# Tuning a minibinder against a Vagococcus DNA replication protein, one mutation at a time

The target is a DNA replication protein from Vagococcus, possibly a single domain of it.

Target sequence: MARVLSVIESSVLNLVPQGMDNRRNLKEIASLIDLDMRSIQEIINRLISYGVPICAFRGNNQSGVYIPTNQEELRLGTRAVKSQIKEMMIRVDRVEKADLINWKSAVVTTKQSELEV

Starting binder (72 residues): DDDDEDYRRDMMRRFMRIMDDLFPDFRAFRARLAAGGDDGDGSDEEFDRFLDRLRDEHPEFFREFENFLMFN

Backbone model:
């Protein structure tokens, strides 16, 4: 049986664009509906739990949410998120394993005046 | 800003601690990633299995972490 969305859920869904390249920042959605960021996040979570395929993409220039229009956009959205998690886990592991006493002996700094252009 | 960066650090610390405590094989997975064993599709599938286990065993934290990834 199809779920009947509330007025606010419908309004948020209508503001999530289709297509990764059209992705929209959550702050923009929150501003357009005049709700705080946590409220928008909760509504999006409910939409996802209903089966709406909302993805996020964090790019160098623009992060945002979208509804994928094909399997590649779905794969890229989920892959980008997993890649970010893996990078963060690697960074944490390397810092935790760092030699706080002797790390300086493992690197040689380069000053601007010593660079050969 | 500072509040956002603190939130990101705290969430990752909590995620790592919970996963390490719940899943002994998660430490081995992290070690392989840090050693340059990220092969993309294979490690994505292995990570998905860990996330599924987290959802089953710690659903409220899984939702918080999923929100963190989606919105930050």
């Amino acid at each position: 049986m199809a779920r009947v969305l509330s007025v606010i859920e419908s309004s948020v869904l209508n503001l999530v664009p289709q297509g990764m390249d059209n992705r929209r920042n959550l702050k923009e959605i929150a501003s357009l509906i005049d709700l705080d960021m946590r409220s928008i996040q909760e509504i999006i979570n409910r939409l996802i739990s209903y089966g709406v395929p909302i993805c996020a993409f964090r790019g160098n220039n623009q992060s945002g949410v979208y509804i994928p229009t094909n399997q590649e956009e779905l794969r890229l959205g989920t892959r980008a998120v997993k890649s970010q998690i893996k990078e963060m886990m690697i960074r944490v592991d390397r810092v935790e394993k760092a030699d706080l006493i002797n790390w300086k002996s493992a690197v040689v700094t380069t000053k601007q005046s010593e660079l050969e252009v | 800003d500072d509040d956002d960066e603190d939130y990101r650090r705290d969430m990752m610390r909590r995620f790592m601690r919970i996963m390490d405590d719940l899943f002994p094989d998660f430490r081995a997975f992290r070690a392989r990633l840090a050693a340059g064993g990220d092969d993309g599709d294979g490690s994505d599938e292995e990570f998905d299995r860990f996330l599924d286990r987290l959802r089953d065993e710690h659903p409220e934290f899984f939702r918080e972490f999923e929100n963190f990834l989606m919105f930050n």

Structures and outcomes here are computed, not measured: each mutation is judged by how a structure prediction model scores the interface with and without it.

## Trial 1: L69M

Predicted effect of L69M in the binder: it leaves binding to the target about as it was. Position 69 is in helix 4, the binder's last helix. Neither the leucine nor the methionine version gives a pose the model trusts, so there are no contacts to reason from. Both side chains are large and greasy, so the swap is a mild one. The working design stays the starting one.

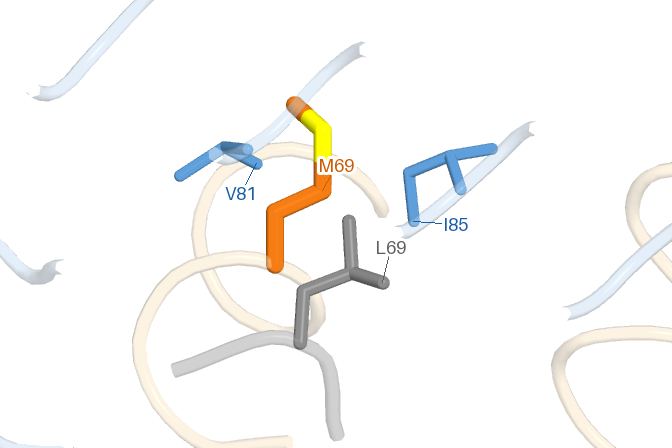
Close-up of L69M, with the old side chain in gray, the new one in orange and the target's V81 and I85 in blue. These views use one predicted model apiece and draw its polar contacts as dashes; the discussion ignores those that don't recur across predictions.

## Trial 2: D44E

In the D44E variant, the binder's predicted hold on the target is essentially unchanged. D44 sits in a loop, and the mutation keeps the negative charge while lengthening the side chain slightly. The model still can't place the binder with confidence, so the contacts say nothing either way. D44 stays in the working design.

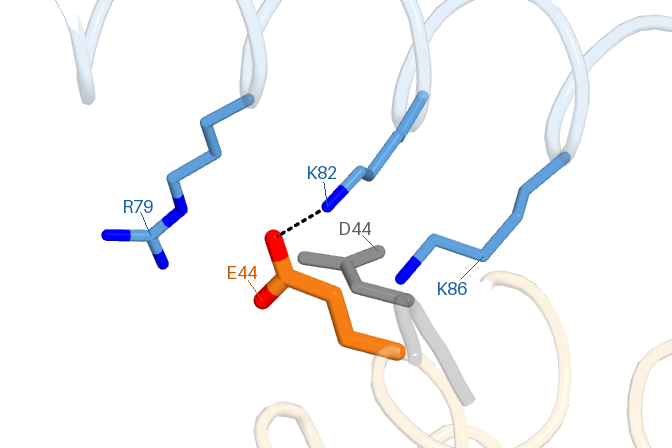
Close-up of D44E, with the target's R79, K82 and K86.

## Trial 3: L69A

My guess, going by the prediction, is that L69A strengthens binding, and by a large margin. With alanine at 69 the model settles on a confident pose, in which A69 rests against I85 and M88 on a target helix. A likely reason is size: a small side chain may let helix 4 sit close to the target where leucine and methionine are too bulky. L69A is carried forward, and the working design now has A69.

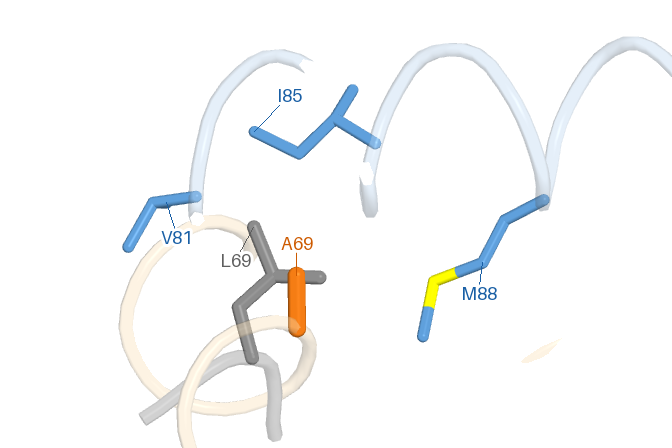
Close-up of L69A, with the target's V81, I85 and M88.

## Trial 4: R9L

Should R9L be adopted, the target is predicted to be held more weakly. R9, in helix 1, has no lasting contact with the target, while L9 does find one, against V92. Elsewhere, M12 trades V92 for M89 and R13 gains a salt bridge with the target's E96, but Y7 loses R38 and R30 loses its own salt bridge with E96. The new greasy contact probably doesn't make up for those losses. The working design keeps R9.

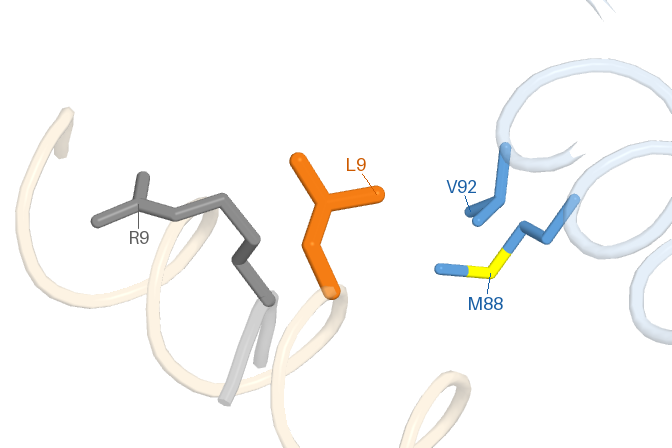
Close-up of R9L, with the old binder laid onto the new pose and the target's M88 and V92.

## Trial 5: L33V

Predicted affinity class for L33V: compromised. L33, in helix 2, lies against the target's K86 and M89, whereas V33 touches only I90. The Y7 contact with R38, the R30 salt bridge with E96 and the A34 contact with I90 all go, while M12 picks up M89 and D38 gains a salt bridge with K86. Valine is shorter than leucine, which may be why it fails to cover the same surface. The working design keeps L33.

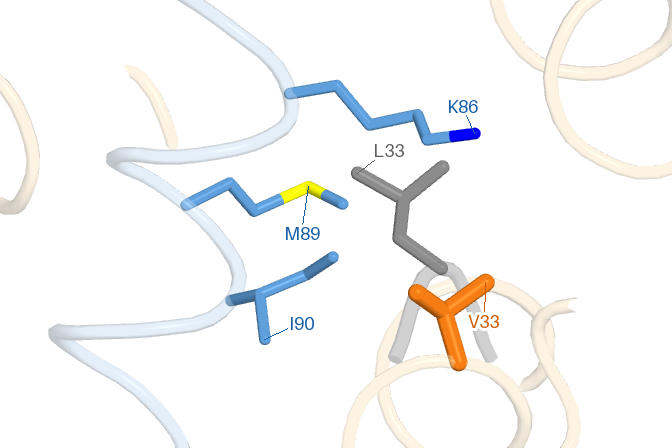
Close-up of L33V, with the target's K86, M89 and I90.

## Trial 6: M19P

The thing to know about M19P is that it is predicted to weaken the interaction with the target severely. M19 is in helix 1 and packs against the target's M89. With proline there, the confident pose disappears altogether. Proline is a well-known helix breaker, so the damage may be to the binder's own shape as much as to the one lost contact. M19 stays.

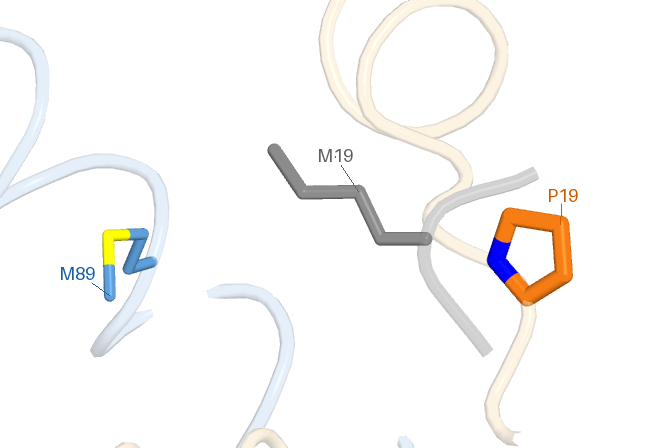
Close-up of M19P, with the target's M89.

## Trial 7: R8M

Predicted effect of R8M in the binder: it weakens binding to the target. The puzzle is that position 8, in helix 1, has no lasting contact with the target as either arginine or methionine. What changes is elsewhere: M12 loses V92, and both L33 and F50 lose M89. Those losses fit a weaker interface, but the contacts don't show why this mutation would cause them. The working design keeps R8.

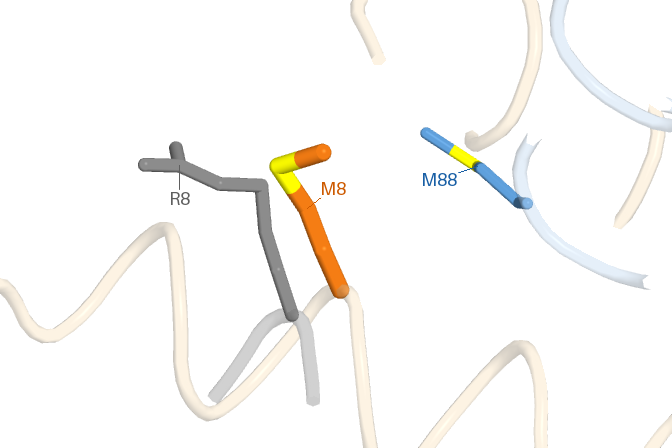
Close-up of R8M, with the old binder laid onto the new pose and the target's M88.

## Trial 8: D2E and F71L

In the variant carrying both D2E and F71L, the binder's predicted hold on the target is stronger. Position 2, in helix 1, has no lasting contact before or after. In helix 4, F71 touches the target's L26, Q41, I44 and V65, and L71 keeps all of these but V65. Nearby, M70 swaps I48 for C55, and N72 gains a hydrogen bond to Q41. Perhaps the slimmer leucine lets the end of the binder settle better, but with two mutations made together the credit can't be assigned. Both are carried forward.

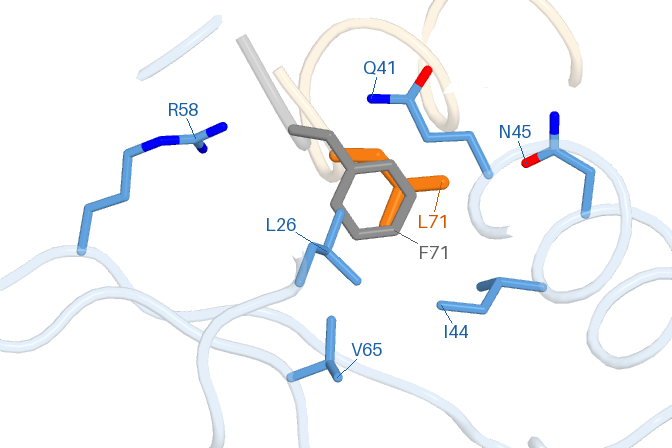
Close-up of F71L, with the target's L26, Q41, I44, N45, R58 and V65.

## Trial 9: R63T

My guess, going by the prediction, is that R63T weakens binding drastically. R63 is in helix 4 and makes no lasting contact with the target in the working design, yet with threonine the model loses its confident pose. The contacts don't explain that. Threonine does lack arginine's charge and suits helices less well, so either could matter. The working design keeps R63.

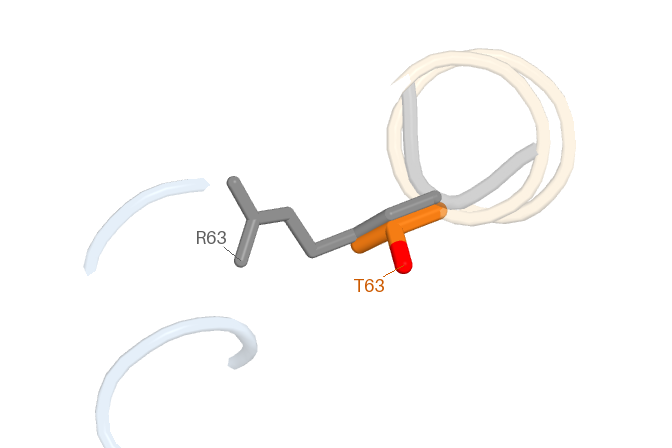
Close-up of R63T, where no target residue is close enough to be drawn.

## Trial 10: N67T

Should N67T be adopted, the target is predicted to be held more tightly. N67, in helix 4, only grazes the target's N45 and I48. T67 makes a hydrogen bond to N45 and packs against it too, and R63 now reaches S49. Threonine carries both a hydroxyl and a methyl group, which probably lets one small side chain do both jobs. N67T is carried forward, so the working design now has E2, T67, A69 and L71.

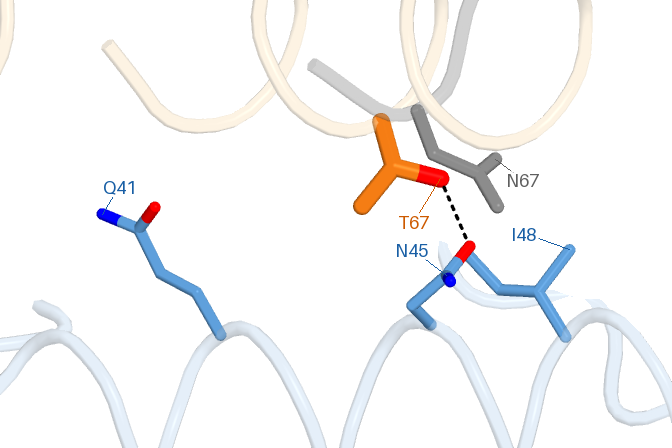
Close-up of N67T, with the target's Q41, N45 and I48.

## Trial 11: D4E and A34L

Predicted affinity class for D4E together with A34L: badly compromised. D4, in helix 1, has a salt bridge with the target's K27, and E4 loses it despite having the same charge. A34, in helix 2, touches D93, and L34 adds M89 and I90. Meanwhile M16 and M19 both lose M89, and A69 slips from I85 to Q84, although F15 gains M89 and F65 gains M88. The bulkier leucine may be forcing the helices to shift, but the pair can't be untangled. The working design keeps D4 and A34.

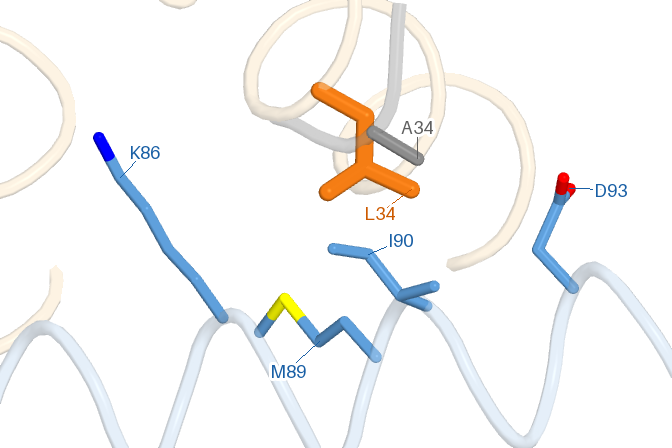
Close-up of A34L, with the old binder laid onto the new pose and the target's K86, M89, I90 and D93.

## Trial 12: G40D and F47L

The thing to know about G40D plus F47L is that the pair is predicted to weaken the interaction with the target greatly. G40 is in a loop and has no lasting contact as glycine or as aspartate. F47, in helix 3, covers the target's K82, I85 and K86, while L47 gives up K82. L51 also loses K82, and M19 and F50 lose M89. F29 and L33 gain contacts with M89 and I90, and the backbone of N72 gains a hydrogen bond to Q84. Leucine offers less surface than phenylalanine, a plausible part of the loss, though G40D may share the blame. Neither mutation is kept.

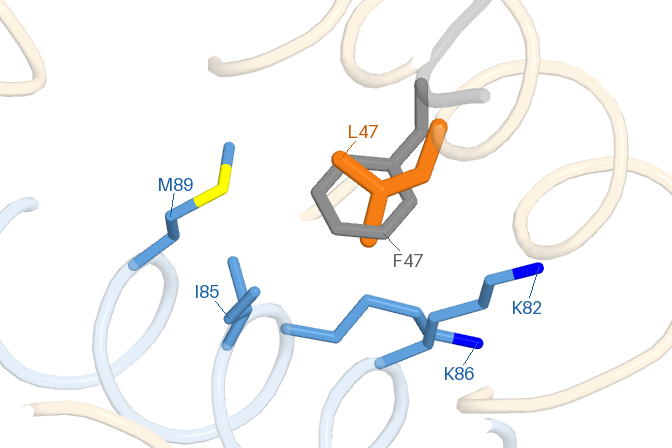
Close-up of F47L, with the target's K82, I85, K86 and M89.

## Trial 13: Y7R

Predicted effect of Y7R in the binder: it weakens binding to the target. Y7, in helix 1, lies against the target's R38, and R7 merely grazes Q41. At the far end of the binder, the backbones of A69 and M70 lose their hydrogen bonds to R58, and N72 loses its bond to Q41. Tyrosine's ring can sit comfortably on an arginine, whereas a second arginine would bring like charge to like, which probably hurts. The working design keeps Y7.

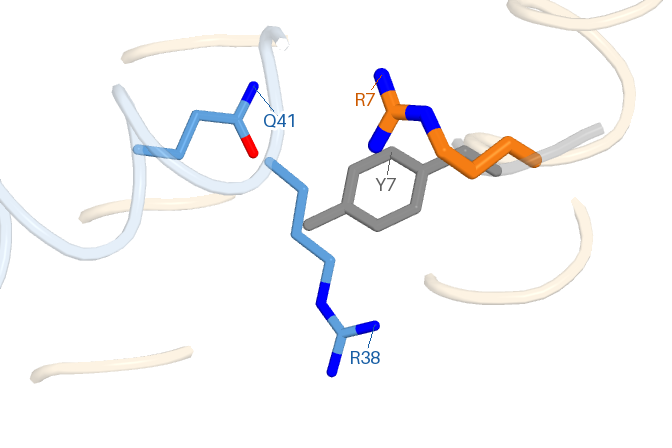
Close-up of Y7R, with the target's R38 and Q41.

## Trial 14: R8M, in the newer working design

In the R8M variant, now built with E2, T67, A69 and L71, the binder's predicted hold on the target is much weaker. Position 8 again has no lasting contact with either side chain. S43 gains a hydrogen bond to the target's K86 and F47 gains M89, but the backbone bonds from A69 and M70 to R58 are lost. As in the earlier background, the contacts show what is lost without showing why. R8 stays.

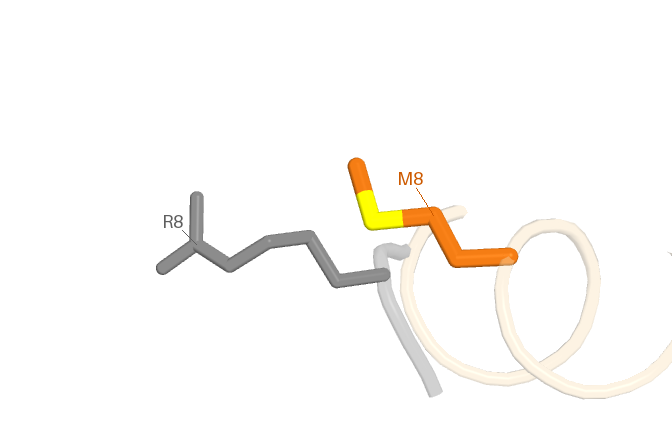
Close-up of R8M in the newer design, where no target residue is close enough to be drawn.

## Trial 15: M12L

My guess, going by the prediction, is that M12L weakens binding a great deal. Locally it looks harmless: M12, in helix 1, touches the target's M88 and V92, and L12 keeps both and adds M89. The trouble is elsewhere. R27 and R30 lose their salt bridges with E96, and M19 loses M89, against gains for L33 (I90), S43 (K86) and F47 (M89). Losing two charge pairs probably outweighs the extra greasy contact. The working design keeps M12.

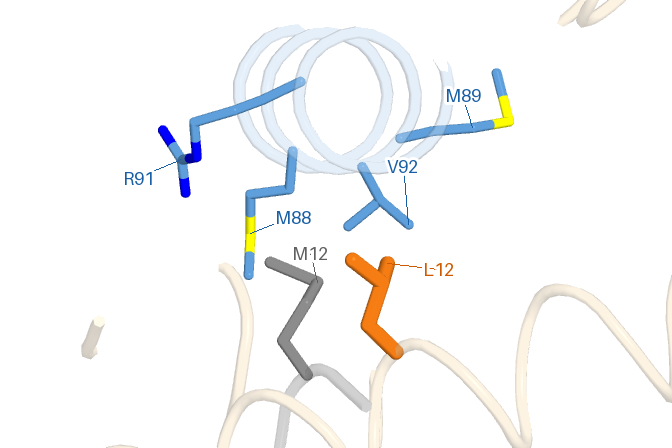
Close-up of M12L, with the target's M88, M89, R91 and V92.

## Trial 16: D38A

Should D38A be adopted, the target is predicted to be held about equally tightly. D38 is in a loop and only brushes the target's I90, and A38 only brushes K86. With so little contact either way, this position probably sits at the fringe of the interface. D38 stays in the working design.

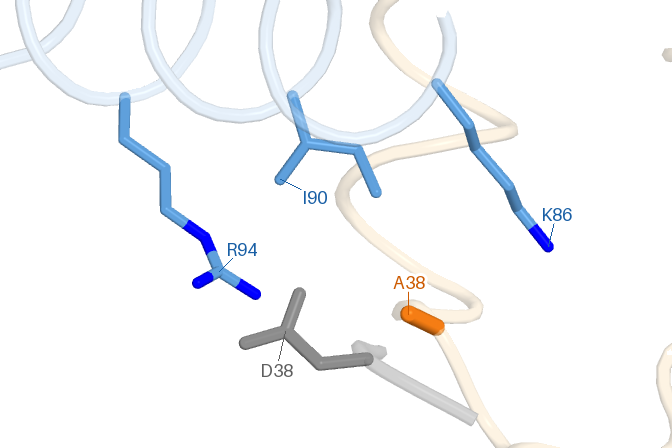
Close-up of D38A, with the target's K86, I90 and R94.

## Trial 17: N72Q

Predicted affinity class for N72Q: compromised. N72, the binder's last residue, has a hydrogen bond to the target's Q41. Q72 loses it and only grazes R58, Q84 and M88. R27 and R30 also lose E96 and M19 loses M89, while F15, L33 and D38 gain I85, I90 and K86. Glutamine has the same amide group on a longer chain, so the extra length is the likely problem. N72 stays.

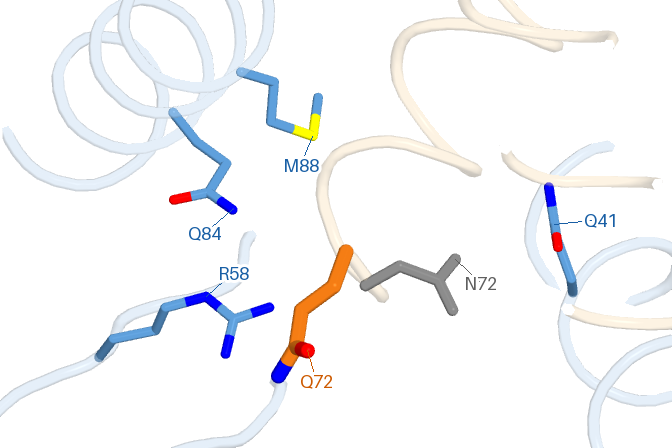
Close-up of N72Q, with the target's Q41, R58, Q84 and M88.

## Trial 18: L71F

The thing to know about L71F is that it is predicted to weaken the interaction with the target severely. F71 keeps L71's contacts with the target's L26, Q41 and I44 and adds V65. Even so, M12 loses V92, and M16 and M19 lose M89, with only F47 gaining M89 in return. The bulkier ring may fit locally at the expense of helix 1's packing. This tests position 71 alone, and in this background leucine is favored. The working design keeps L71.

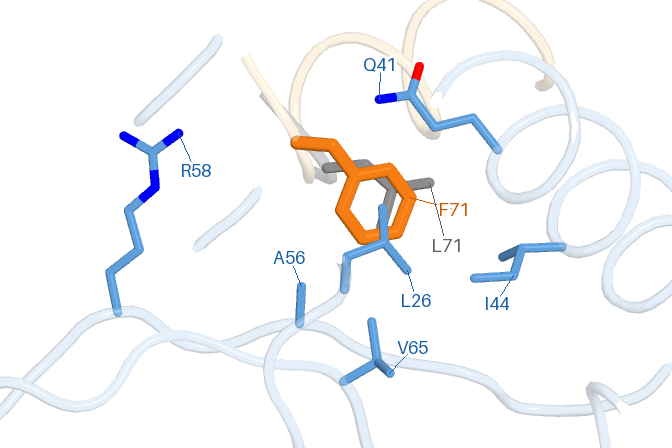
Close-up of L71F, with the target's L26, Q41, I44, A56, R58 and V65.

## The final design

The best design overall is the one from N67T. It differs from the start by D2E, N67T, L69A and F71L, and is predicted to bind far better, with a confident interface.

Final binder: DEDDEDYRRDMMRRFMRIMDDLFPDFRAFRARLAAGGDDGDGSDEEFDRFLDRLRDEHPEFFREFETFAMLN

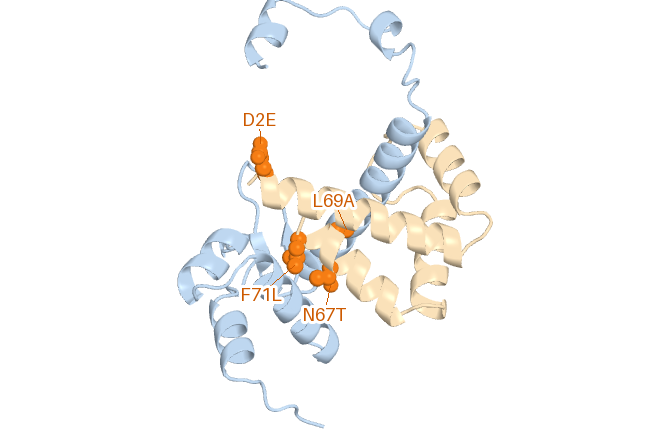
The whole final complex, with the target in pale blue, the binder in pale orange and the side chains that differ from the start as orange spheres.

## What this target wants from a binder

The predictions favor a greasy surface against the target helix that carries I85, M88, M89 and V92. In the final design M12, M16, M19, F26, L33 and F50 all pack there, and F47 covers I85 along with K82 and K86. Shape matters as well as greasiness: leucine at 12 and valine at 33 both score worse. Proline at 19 costs the whole pose. F47L and A34L also go with large losses, but each came with a second mutation, so those lessons are tentative.

Around that surface, charge should be matched. R27 and R30 pair with the target's E96, R30 also with D93, D4 with K27 and D48 with K82. An aromatic at 7 suits R38, and arginine there does not.

Helix 4 wants a close fit: a small alanine at 69, threonine at 67 to engage N45, leucine rather than phenylalanine at 71, and asparagine at 72 to reach Q41. The share owed to D2E is unknown.

Avoid adding bulk or grease just because it gains a contact: R9L, M12L and L71F all do so and are predicted to bind worse. Leave R8 and R63 alone too, even though the contacts don't explain their importance. Position 38 looks tolerant of change, while D44E was tried only before there was a confident pose, so it says little.